# Changing a minibinder against the Hiyaavirus head-to-tail adaptor

The target is the head-to-tail adaptor from Hiyaavirus, or possibly one domain of it.

Target sequence: MPDAGDQITATLLVSPFDNTTEATLRATKPDGSDLMPTTSTPDEGNTWTAPILLDQAGTWILKWSVVGTGASVEYQEVGVGPGLDYFDPDLRIYATTTDLANFLRSAPPTGAKKLLEDASRKMVGVLLTAVYATDEDGYPSDPKQKKAIADATCAIVEWWGETGDVLGTDGNWTSASAGNVSVSREAGSTVQVGSTQIPWKAWNILTEAKVLPGVVYQR

Starting binder sequence: GRRTVTTILTYRSRRADPPPVTVYIPASRPGAEITVSPEETRHRDGSRTYTITITITWDDDDDQ

Nothing here comes from experiment: the structures and the effects on binding are all computational predictions.

## R2M/E33L

Problem: Taking the starting binder as the reference, comment on whether R2M/E33L favours or disfavours binding to the target.

Solution: It is predicted to do neither, so the reference stays. Binder positions 2 and 33, in the first and third strands, make no lasting contact with the target, whether charged or hydrophobic. The binder shifts and its R14 meets target L84, without evident benefit.

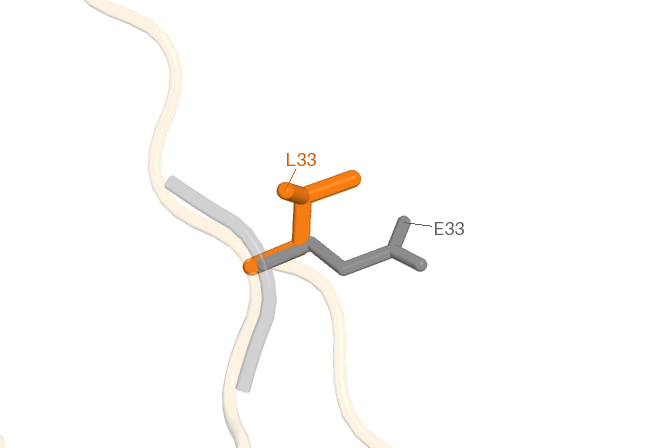
E33L, with the old side chain in gray and the new in orange; target residues, blue in close-ups, are too distant to appear here. The close-ups each come from a single predicted structure, whose polar contacts are dashed; the text counts only contacts that most of the models share.

## I25P

Problem: Is binding to the target enhanced by the I25P design?

Solution: No, predicted binding is diminished. Neither residue at this binder loop position holds on to the target, but the pose moves and binder T4 loses its backbone hydrogen bond to target S15. Proline restricts the backbone just after the second strand, which may disturb how the binder sits. The change is dropped.

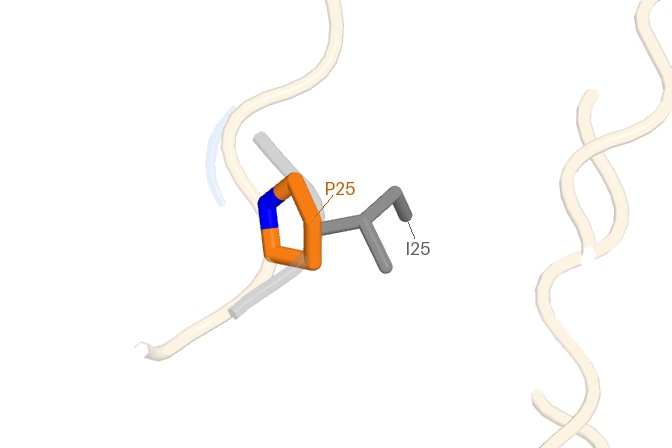
I25P, with no target residue near enough to draw.

## T35S

Problem: Determine whether binding rises after T35S.

Solution: No, computed binding stays flat, and the reference is kept. The change removes a methyl group from the binder's third strand, where neither threonine nor serine engages the target consistently.

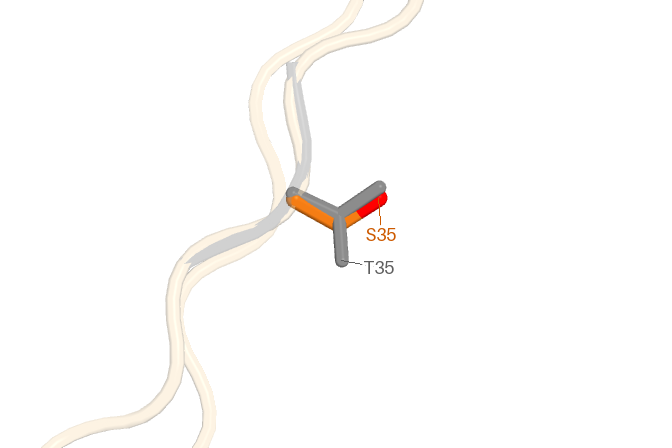
T35S, with the old binder overlaid on the new pose and no target residue in range.

## L9V/V23G

Problem: Is L9V/V23G something I'd regret ordering, binding-wise?

Solution: Probably; predicted binding gets worse. In the first strand, binder L9 rests against target A10, whereas the shorter valine meets target I8. In the second, binder V23 only grazes target Y75 and Q76, and glycine makes a backbone hydrogen bond to target E77 instead. Binder R15 also loses contacts with target M1, D3 and P82. Both changes remove hydrophobic bulk, and glycine tends to loosen a strand, so either could be responsible. Neither is kept.

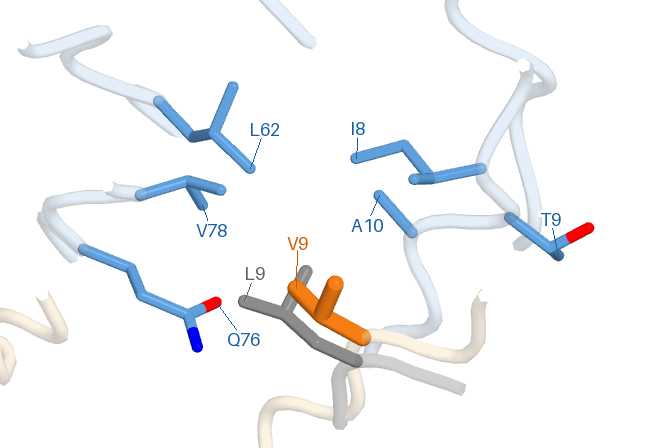
L9V among target I8, T9, A10, L62, Q76 and V78.

## L9K/E33K

Problem: Would the L9K/E33K design bind the target less well than the reference?

Solution: Yes, it is predicted to bind far less well, and is set aside. The binder cannot be placed reliably, so its new contacts are unknown. Lysine would bring a charge to where binder L9 lies against nonpolar target A10, a plausible cause, although the charge reversal at binder position 33 may contribute.

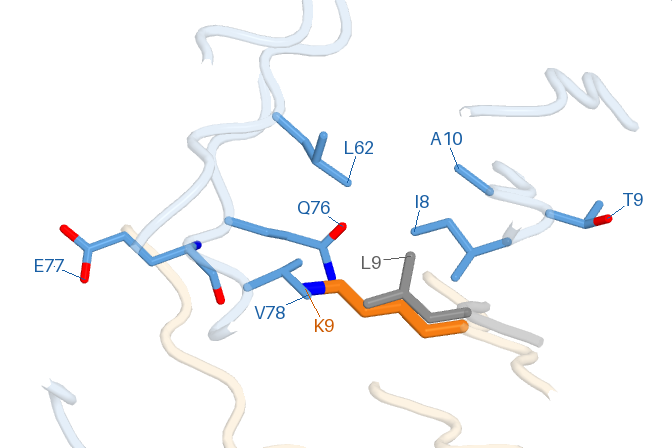
L9K overlaid on the earlier pose, with target I8, T9, A10, L62, Q76, E77 and V78.

## R15L

Problem: Comment on whether R15L favours or disfavours binding to the target.

Solution: It disfavours binding in the model. From its loop, binder R15 lies against target M1, D3 and L84, forms a salt bridge with D3 and hydrogen bonds to the backbone of target P82. Leucine merely brushes M1 and D3. The site appears to suit arginine's reach and positive charge, and R15 stays.

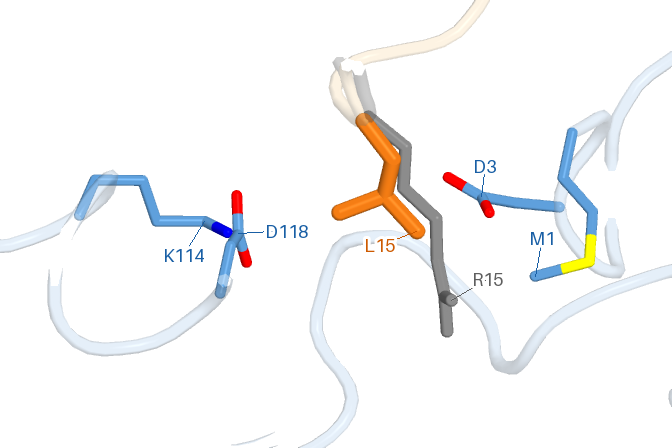
R15L in overlay, with target M1, D3, K114 and D118.

## R3W/Y24N

Problem: Is binding to the target enhanced by R3W/Y24N?

Solution: No, predicted binding is greatly diminished. Tryptophan at binder position 3 still lies against target P16 and G70, but lacks arginine's hydrogen bonds to the backbone of target G70 and A71. Binder Y24, in the second strand, both packs against and hydrogen bonds to target Y75 and E77; asparagine trades all this for a hydrogen bond to target S177. Binder R15 and P20 also come away from target M1. Either change could drive the loss, and both are discarded.

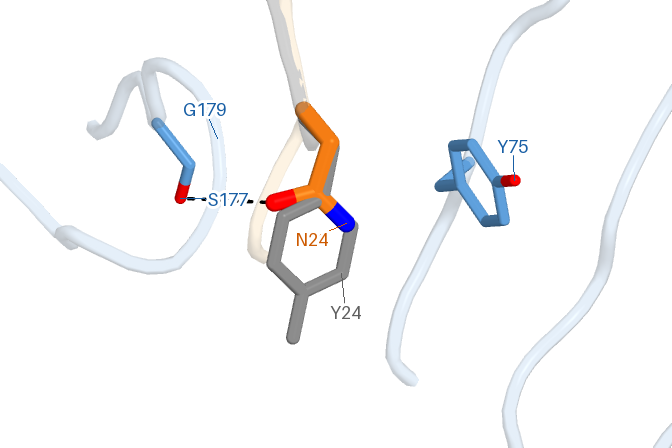
Y24N in overlay, with target Y75, S177 and G179.

## V5A

Problem: Determine whether binding rises after V5A.

Solution: No, it is predicted to fall, so V5 remains. Alanine still touches target E74 from the first strand, but binder T4 loses its backbone bond to target S15, while binder R3 and P20 lose packing against target G70 and G79 respectively. Valine is bulkier and favours strand geometry, which may keep this stretch seated.

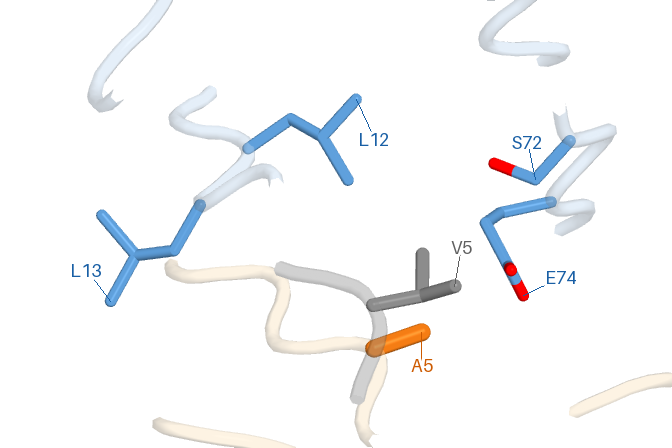
V5A beside target L12, L13, S72 and E74.

## L9H

Problem: Would I regret ordering L9H, as far as binding goes?

Solution: Probably; modelled binding gets much worse, and no dependable pose emerges. Here binder position 9 changes alone, so the loss belongs to it. Histidine's rigid, polar ring probably fits poorly where leucine meets target A10 among hydrophobic neighbours. L9 is retained.

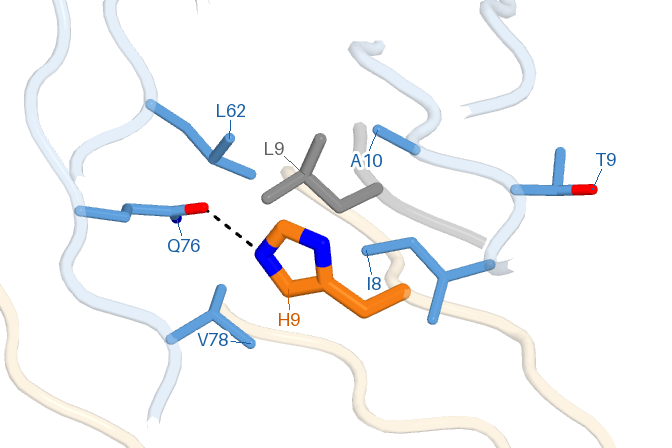
L9H among target I8, T9, A10, L62, Q76 and V78.

## T22L

Problem: Would the T22L design bind less well than the reference?

Solution: No, it is expected to bind about as well. Binder T22, in the second strand, pairs its backbone with target E77, whereas leucine leans on target E77 and W159. Binder R14 and Y24 gain packing, but binder P20 loses its backbone bond to target G79, and both R15 and P20 leave target M1. Gains and losses seem to cancel, and the reference stands.

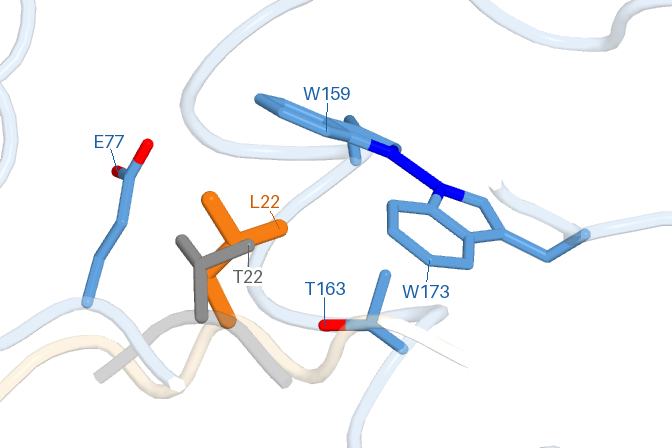
T22L in overlay, with target E77, W159, T163 and W173.

## D17A/V23T

Problem: Comment on whether D17A/V23T favours or disfavours binding.

Solution: It is predicted to favour binding, and this design becomes the reference. Binder loop residue 17 bonds to target M1 through its backbone, which alanine does too. At binder position 23, threonine keeps valine's branched shape but has a hydroxyl, and a glancing contact becomes a hydrogen bond to target Q76. That bond may outweigh the contacts lost by binder T6 and R15, though the two changes are not tested separately.

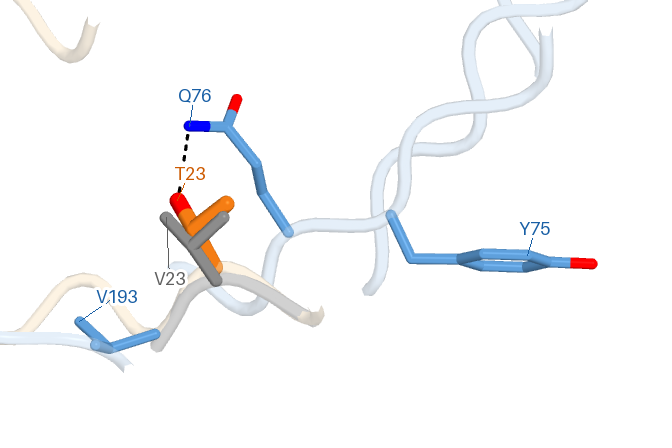
V23T in overlay, with target Y75, Q76 and V193.

## P19A

Problem: Is binding to the target enhanced by P19A?

Solution: Yes, predicted binding is enhanced, and A19 joins the reference. Proline in this binder loop only skims target M1 and P2, while alanine settles against P2. Removing the ring may free the loop to fit the target's N-terminus more closely.

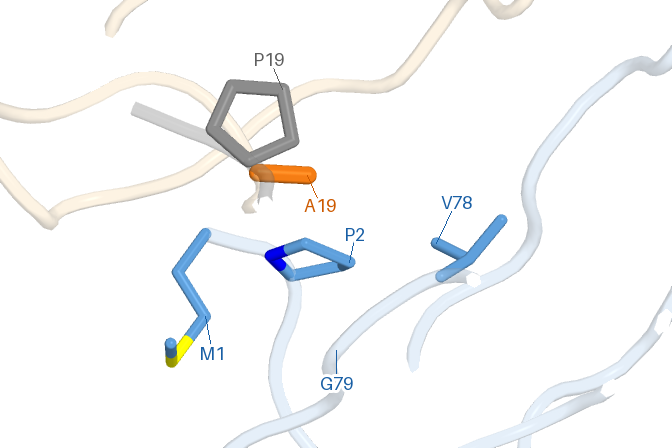
P19A in overlay, with target M1, P2, V78 and G79.

## T23I

Problem: Determine whether binding rises after T23I.

Solution: No, computed binding falls, and T23 stays. Isoleucine lies against target Q76, but its side chain cannot make threonine's hydrogen bond. Both residues are branched and suit a strand, so the result suggests that the hydroxyl matters, although the added bulk may also count.

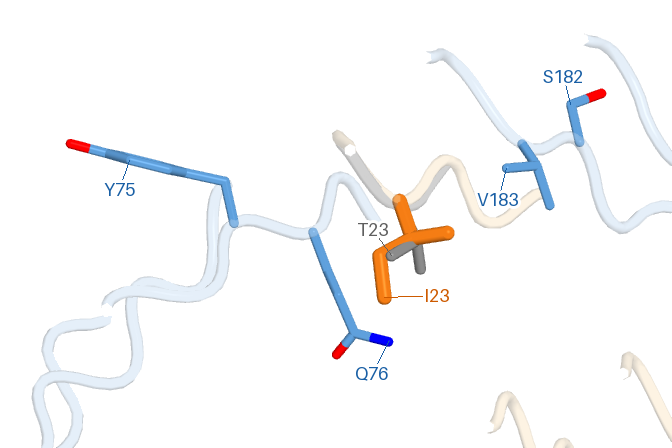
T23I in overlay, with target Y75, Q76, S182 and V183.

## I25P/R44K

Problem: Is I25P/R44K an order I'd regret, binding-wise?

Solution: Probably; predicted binding gets far worse, and neither change is kept. Neither binder loop position has a persistent target contact before or after. Yet binder T23 loses its bond to target Q76, and binder L9 loses the contact it makes with target I8 in the reference. Backbone strain is a reasonable suspect, since I25P alone also does harm, but a share for R44K cannot be excluded.

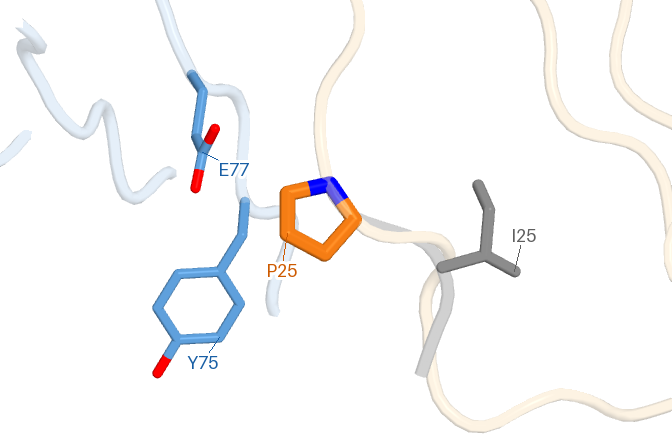
I25P in overlay, with target Y75 and E77.

## A17E/S37T

Problem: Would A17E/S37T bind the target less well than the reference?

Solution: No, about as well by prediction, so the reference is unchanged. Glutamate at binder position 17 keeps the backbone bond to target M1 and adds packing against it, to no clear advantage. Binder position 37, in the third strand, stays out of the interface.

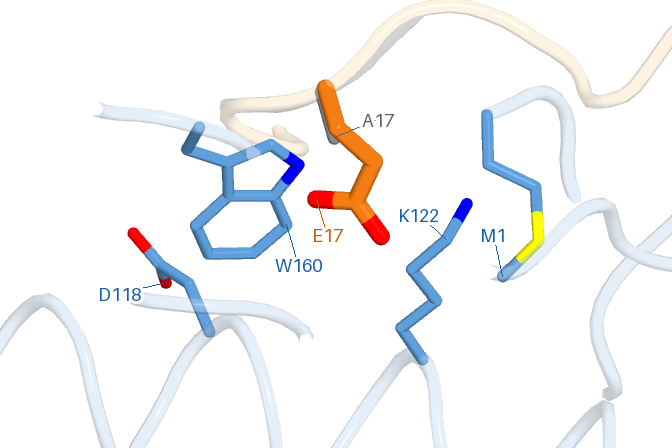
A17E in overlay, with target M1, D118, K122 and W160.

## T6W/R14E

Problem: Comment on whether T6W/R14E favours or disfavours binding.

Solution: It strongly disfavours binding in the model, and is dropped. Binder W6 keeps the first strand's backbone bond to target L13 and adds packing there. In the loop, binder R14 has no stable contact, and glutamate scarcely reaches target L84. The losses lie elsewhere: binder L9 leaves target I8, and binder Y11 and T23 lose hydrogen bonds to target M1 and Q76 respectively. The local contacts do not reveal which change causes this.

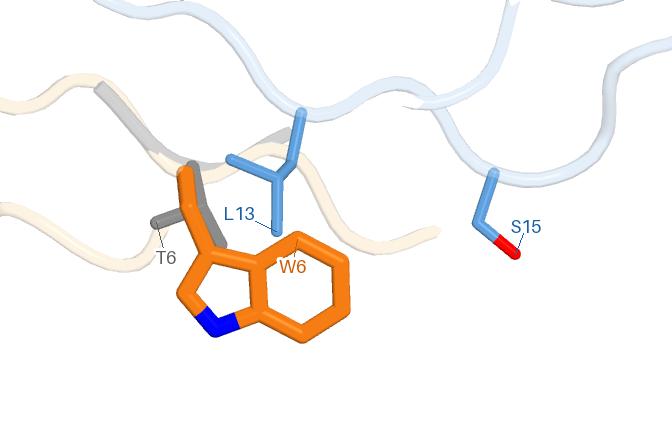
T6W in overlay, with target L13 and S15.

## A17E/Y50F

Problem: Is binding to the target enhanced by A17E/Y50F?

Solution: Yes, it is predicted to be enhanced, and both changes enter the reference. Binder E17 preserves the backbone bond to target M1. In the fourth strand, binder Y50 has no regular target contact, while phenylalanine, lacking the hydroxyl, lightly touches M1. Because A17E/S37T is neutral, Y50F may be what matters, but it is never tested alone, and so faint a contact explains little.

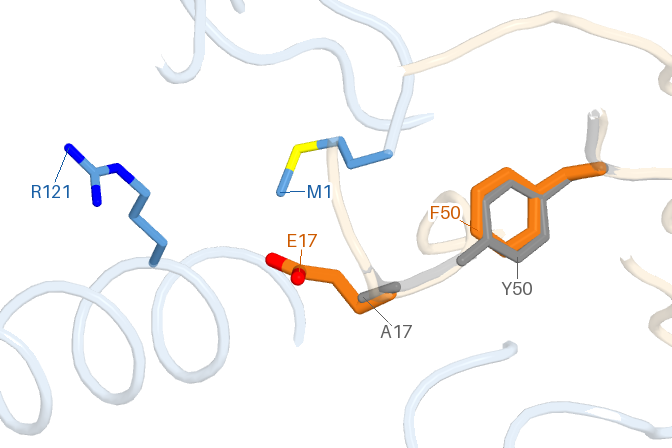
A17E/Y50F in overlay, with target M1 and R121.

## I8V

Problem: Determine whether binding rises after I8V in the binder.

Solution: No, predicted binding stays flat, and the reference keeps isoleucine. Both residues pair with the backbone of target T11 and pack against it, so the extra carbon appears dispensable. Binder T6 regains packing against target L13 without a clear effect.

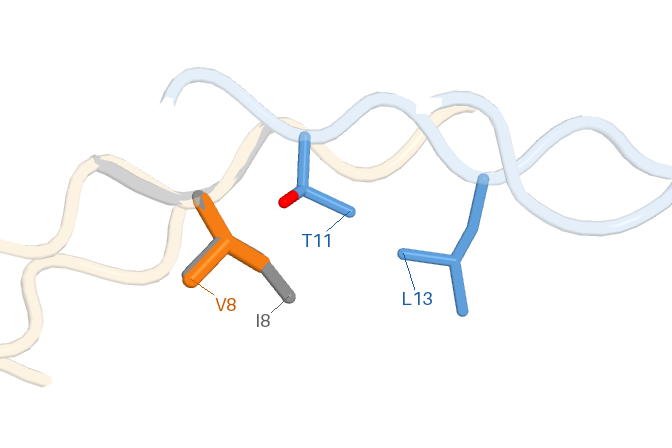
Binder I8V in overlay, with target T11 and L13.

## The resulting design

The best design carries D17E/P19A/V23T/Y50F relative to the start. It is predicted to bind far better than the starting binder, and its interface is modelled with confidence.

Final sequence: GRRTVTTILTYRSRRAEPAPVTTYIPASRPGAEITVSPEETRHRDGSRTFTITITITWDDDDDQ

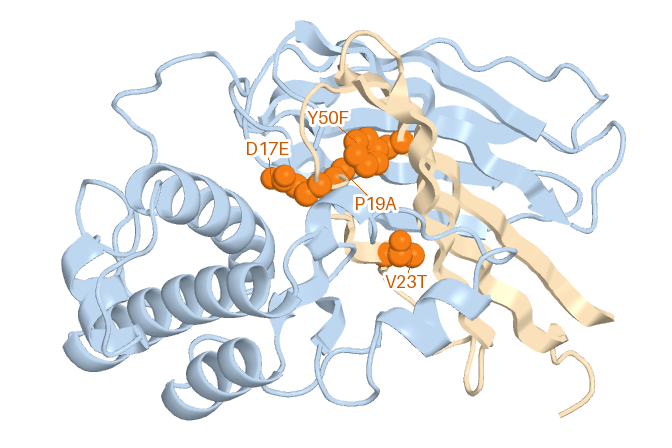
The final complex, with the target pale blue, the binder pale orange and side chains that differ from the start as orange spheres.

## What this target wants from a binder

The predictions favour two binder strands that pair with the target's backbone. Binder T4, I8 and T10, along with T6, follow target residues 9 to 15, while binder P20, T22 and Y24 pair with target G79, E77 and Y75.

Along these strands, they favour hydrophobic leucine at binder position 9, valine over alanine at 5, and a small hydrogen-bonding threonine at 23, facing target Q76. Binder R3 and Y24 combine packing with hydrogen bonds and look worth keeping, though they are only tested together.

Around the target's N-terminus, the models prefer a long, positive arginine at binder position 15 for target D3, and alanine over proline at 19. Position 17 bonds through its backbone and accepts several side chains, and F50 is favoured in company with E17.

The predictions argue against polar or charged residues at binder position 9, leucine at 15, isoleucine at 23 and proline at 25. Extra packing alone is no assurance of a gain, especially when it costs an existing hydrogen bond.